Designing a minibinder for an Oculatella Fe2OG dioxygenase

How can a small helical protein grip a surface where aromatic and aliphatic side chains lie among charges and exposed backbone? Covering nonpolar atoms usually pays, but polar groups stripped of water need new partners. The target here is an Fe2OG dioxygenase domain-containing protein from Oculatella sp. LEGE 06141.

Target sequence: MTLLQQREYKTKGYLRLYAVFSSLEELRLIEECQQSFVSGVPETFKRIGNDIRLMSRLESLFDFDCQIQCTEAELFVIEPNTYPNSIHREARSTSLVEVGLAVDYSAKTDDGAMEIFPSSHLYPVKKGTVVRLTSGDLIVFHPGLSYRFLPNRSSRSRSMIFLSFA

Starting binder, 83 residues: NKPPSKALLRGKALAKNIVARMAKSLVEKGKEFDEDDSIKKVFKALSFYVSDASDEQLLETAKEVVKEGKKLFEKLKAEHEAN

Every structure and binding verdict here is computed from a modelled interface, not measured. Mutations are always in the binder, and each design is built on and compared with the current lead, initially the starting binder.

Q: With Ile18 to Val and Phe48 to Ile, is the binder predicted to bind more tightly?

A: No, predicted binding is weaker, and the lead stays. In helix 1, residue 18 trades the target's Ala166 for Phe64. In helix 2, Ile48 keeps the target's Tyr9 and Phe62 but loses Gln6 and Lys10. These smaller, beta-branched side chains may fit less well, though their effects cannot be separated.

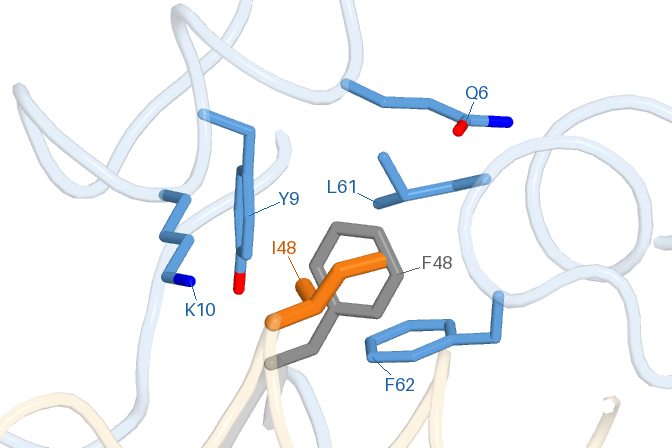
Phe48 to Ile near the target's Tyr9 and Phe62, with the old side chain gray, the new one orange and target residues blue. These views use one predicted model apiece and draw its polar contacts as dashes; the discussion ignores those that don't recur across predictions.

Q: Do Met22 to Phe and Tyr49 to Trp give better predicted affinity?

A: No, far poorer, with no reliable bound arrangement. In the lead, Met22 of helix 1 lies against the target's Gln67, while Tyr49 of helix 2 covers Leu96 and Pro143 and makes a backbone hydrogen bond with His142. Either new ring could be too bulky.

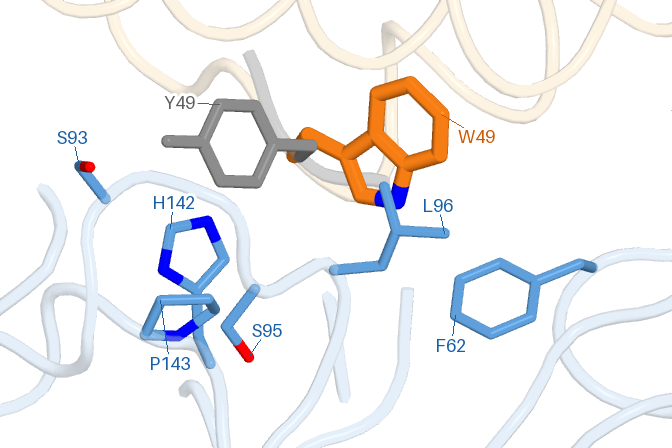
Tyr49 to Trp beside the target's Leu96, His142 and Pro143.

Q: What do Arg10 to Met and Leu14 to Gln do to modelled affinity?

A: They lower it sharply, and the binder's placement becomes uncertain. Both are in helix 1, where Arg10 has no consistent partner but Leu14 rests on the target's Thr94, Ser95 and Leu96. Burying a polar amide there is the likelier problem.

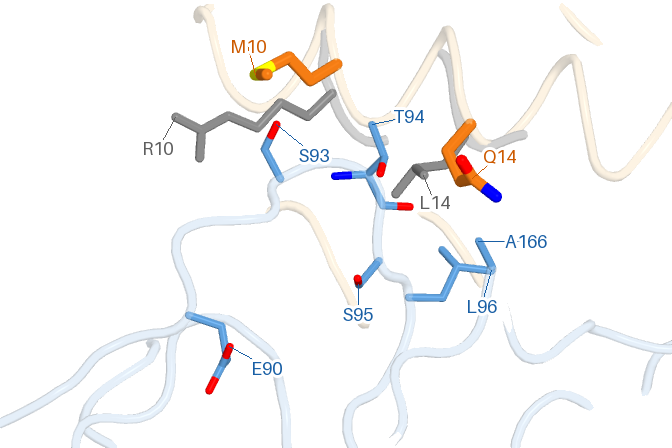
Leu14 to Gln and Arg10 to Met near the target's Thr94, Ser95 and Leu96.

Q: What is the predicted verdict on Ile18 to Val with Lys44 to Thr?

A: Very unfavorable, with no dependable complex. Lys44, in helix 2, hydrogen-bonds to the target's Gln6 and forms a salt bridge with Asp63. Threonine lacks both its reach and its charge. Val18 appeared earlier with a milder loss, so suspicion falls on Thr44.

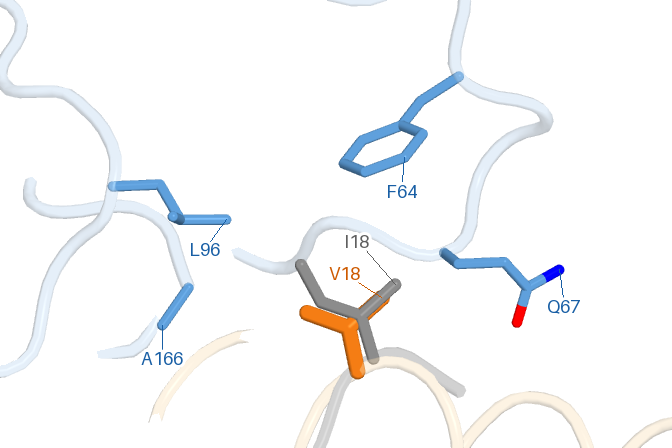
Ile18 to Val among the target's Phe64, Gln67 and Ala166.

Q: Do Arg10 to Lys and Leu14 to Ile tighten predicted binding?

A: No, it is essentially unchanged, so the lead stands. Lys10 meets the target's Thr94, and Ile14 retains leucine's contacts while adding Ala166. Position 14 apparently tolerates another hydrophobic shape.

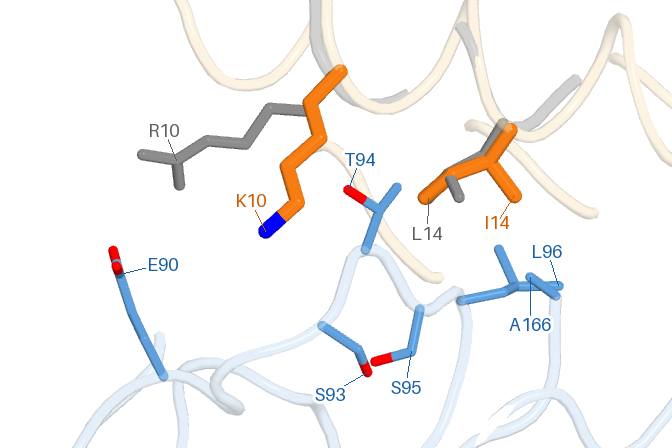
Leu14 to Ile and Arg10 to Lys near the target's Thr94, Leu96 and Ala166.

Q: Do Phe48 to Leu and Ser51 to Asn give better computed affinity?

A: Yes, far better, and this becomes the current lead. Leu48 gives up the target's Gln6 and Lys10 to sit among the more hydrophobic Tyr9, Leu61 and Phe62. In the loop after helix 2, Ser51 only grazed the target, whereas Asn51 hydrogen-bonds to its His121 backbone and rests on Leu122. Either change, or both, could explain the gain.

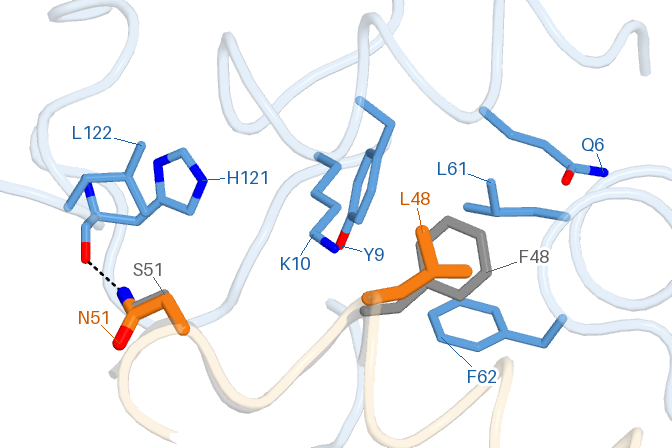
Phe48 to Leu and Ser51 to Asn with the target's Tyr9, Leu61, Phe62, His121 and Leu122.

Q: What do Met22 to Arg and Glu35 to Pro do to predicted affinity?

A: Nothing meaningful, and neither is kept. Arg22 still touches the target's Gln67 but exchanges a backbone hydrogen bond there for a salt bridge with Asp65, perhaps an even trade. Residue 35, in helix 2, stays clear of the target.

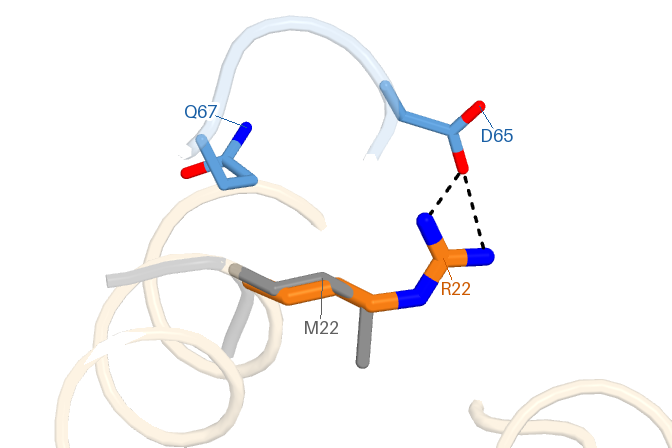
Met22 to Arg beside the target's Asp65 and Gln67.

Q: What is the modelled verdict on Ile18 to Leu with Leu48 to Tyr?

A: Unfavorable: weaker binding. Leu18 keeps the target's Phe64 but exchanges Gln67 and Ala166 for Ile68. Tyr48 retains leucine's partners, reaches the target's Lys10, and hydrogen-bonds to Gln6 and the Leu61 backbone. Those additions may not repay the cost of accommodating a polar ring, or Leu18 may be responsible.

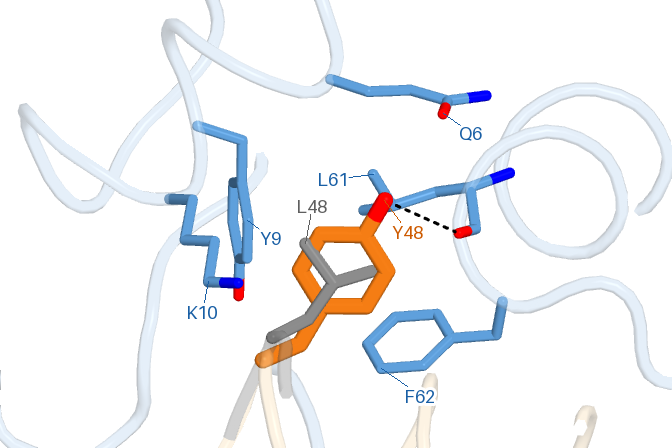
Leu48 to Tyr among the target's Gln6, Tyr9, Lys10, Leu61 and Phe62.

Q: Is a binder with Val42 to Ile and Lys44 to Glu expected to bind more tightly?

A: No, predicted binding is far weaker. Residue 42, in helix 2, only brushes the target's Phe64 in either form. Glu44 loses lysine's hold on the target's Gln6 and Asp63, plausibly through repulsion between the acids, and the binder's Ile18 and Lys41 also shed contacts.

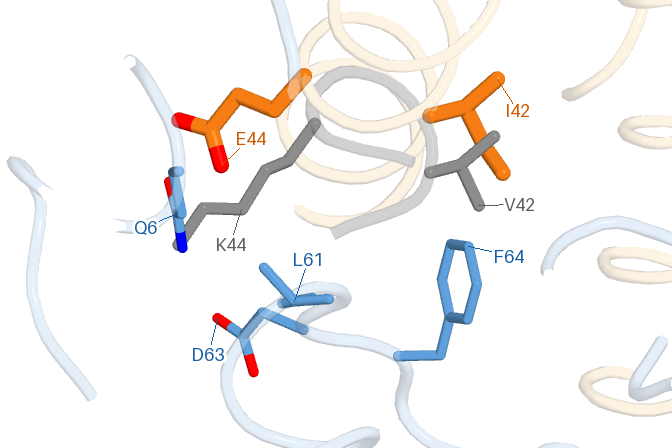
Lys44 to Glu and Val42 to Ile near the target's Gln6, Asp63 and Phe64.

Q: Do Arg21 to Leu and Ala45 to Val give better predicted affinity?

A: No, far poorer, and no trustworthy complex emerges. From helix 1, Arg21 lies along the target's Gln69 and hydrogen-bonds to the backbone of Gln67 and Ala166, bonds a leucine side chain cannot make. Ala45, in helix 2, sits against the target's Phe64, where valine may also be cramped.

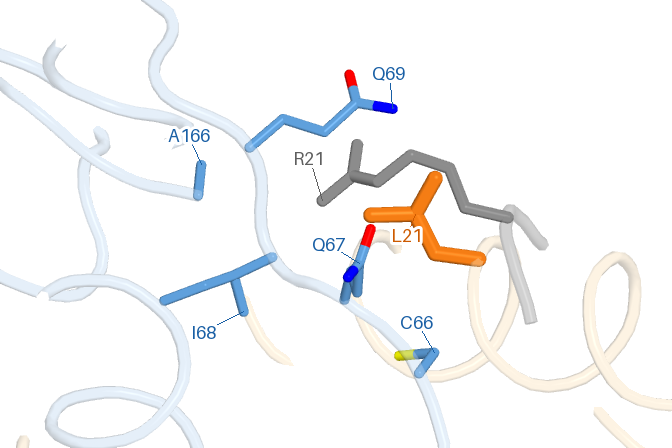
Arg21 to Leu beside the target's Gln67, Gln69 and Ala166.

Q: What do Ala7 to Gln and Ala15 to Met do to computed affinity?

A: They raise it, making this the current lead. Neither helix 1 alanine had a steady partner. Gln7 just skims the target's His142, but Met15 reaches Phe64 and Leu96, so added hydrophobic burial is the likelier cause. The gain comes even though the binder's Lys44 loses its salt bridge with the target's Asp63.

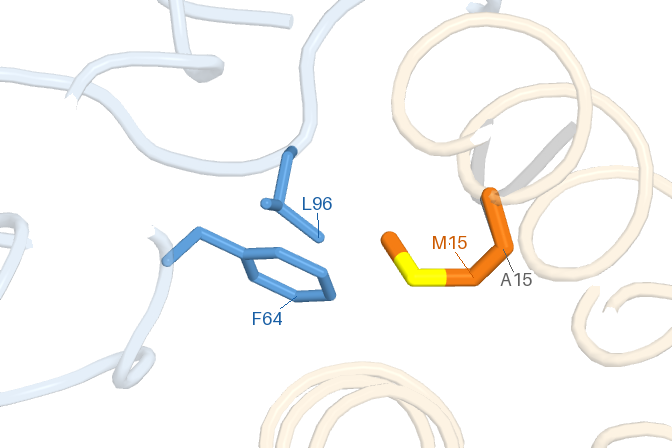
Ala15 to Met with the target's Phe64 and Leu96.

Q: What is the predicted verdict on Lys41 to Arg with Leu48 to Tyr?

A: Unfavorable: binding weakens. Arg41, in helix 2, preserves the salt bridge to the target's Asp65 and the contact with Phe64, but leaves Asp63. Tyr48 makes the same extra hydrogen bonds as before. Its presence in both weaker designs suggests that leucine suits this spot better, though tyrosine is not tested alone.

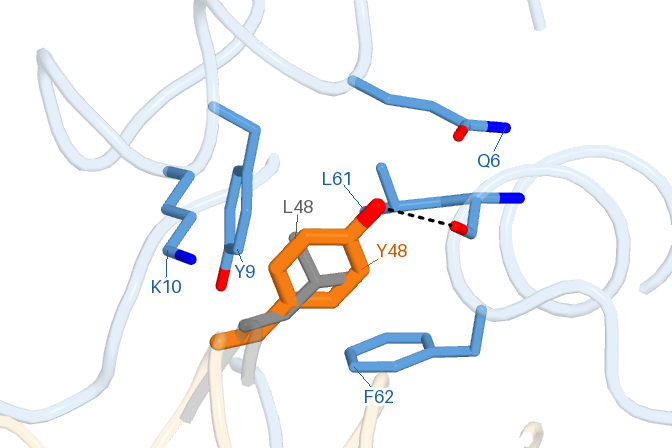
Leu48 to Tyr near the target's Gln6, Tyr9, Leu61 and Phe62.

Q: Do Lys41 to Tyr and Ala45 to Gly tighten modelled binding?

A: No, it is far weaker. Tyr41 keeps the target's Phe64 but loses Asp63 and the Asp65 salt bridge. Gly45 lacks the methyl group that met Phe64 and may also loosen helix 2. Contacts shift elsewhere too, with the binder's Ile18 leaving the target's Gln67.

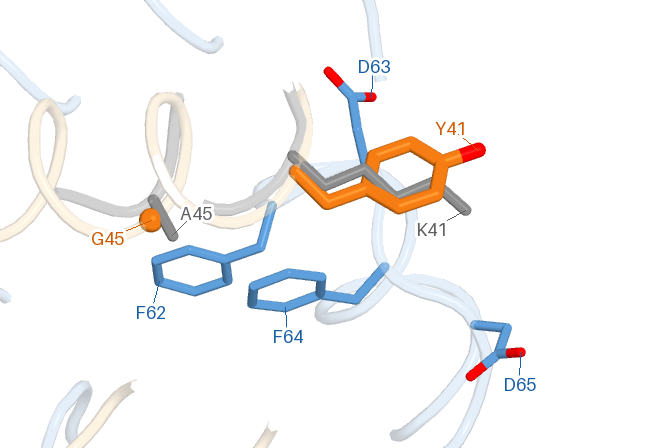
Lys41 to Tyr and Ala45 to Gly near the target's Asp63, Phe64 and Asp65.

Q: Do Val42 to Ile and Ser47 to Asp give better predicted affinity?

A: No, about equal, and the lead is retained. Asp47, in helix 2, turns a glancing contact with the target's Lys10 into a salt bridge. However, the binder's residues 15, 18 and 42 all lose the target's Phe64, which may cancel the benefit. Tolerance of Ile42 here points to Glu44 as the main cause of their earlier joint loss.

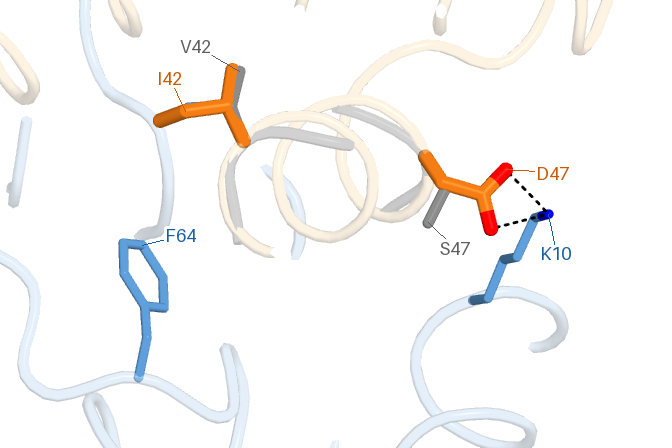
Ser47 to Asp and Val42 to Ile with the target's Lys10 and Phe64.

Q: What do Lys41 to Val and Asn51 to Asp do to predicted affinity?

A: They lower it. Val41 touches the target's Phe64 but loses Asp63 and Asp65. Asp51 stays on the target's Leu122 without the His121 backbone bond, probably because a carboxylate cannot donate one. The binder's Lys44 regains its salt bridge, but that evidently does not compensate.

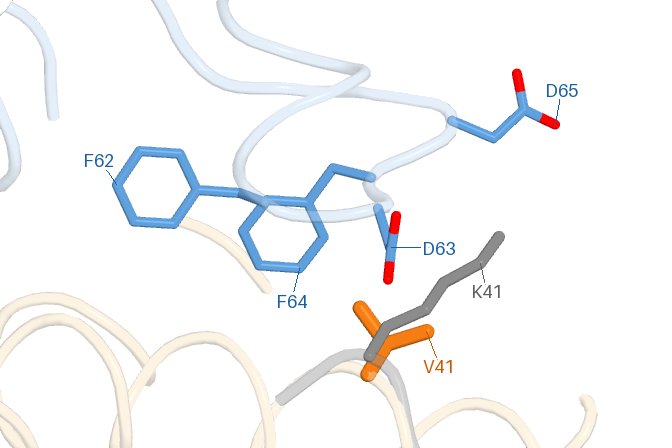
Lys41 to Val near the target's Asp63, Phe64 and Asp65.

The best design overall carries Ala7 to Gln, Ala15 to Met, Phe48 to Leu and Ser51 to Asn. It is predicted to bind far better than the start, through a confidently modelled interface.

Final sequence: NKPPSKQLLRGKALMKNIVARMAKSLVEKGKEFDEDDSIKKVFKALSLYVNDASDEQLLETAKEVVKEGKKLFEKLKAEHEAN

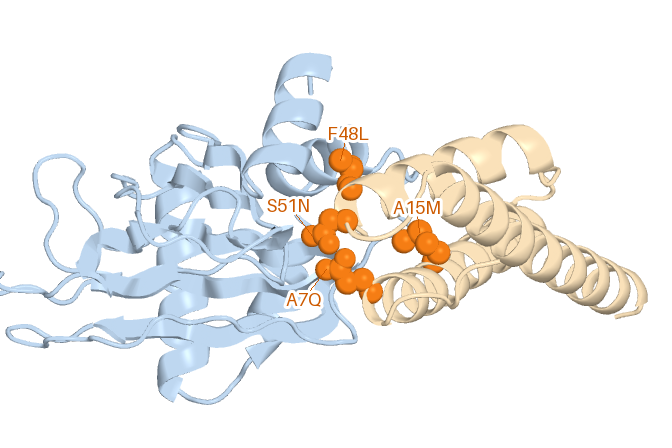
The final complex, with the target pale blue, the binder pale orange and side chains that differ from the start as orange spheres.

What does this target want? Since mutations came in pairs, preferences at single positions are inferences. The predictions favor hydrophobic binder side chains around the target's Phe64 and Leu96: Leu or Ile at 14, Met15, Ile18, a small Ala45 and Tyr49. They also favor Leu48 against the target's Tyr9, Leu61 and Phe62.

Around this core, they favor binder Lys41 and Lys44 facing the target's Asp65, Asp63 and Gln6, with Arg21 and Asn51 bonding to exposed target backbone. They discourage a polar residue at 14, larger rings at 48 or 49, loss of positive charge at 21, 41 or 44, and an acid at 51. Extra salt bridges from binder positions 22 or 47 come with no clear predicted gain.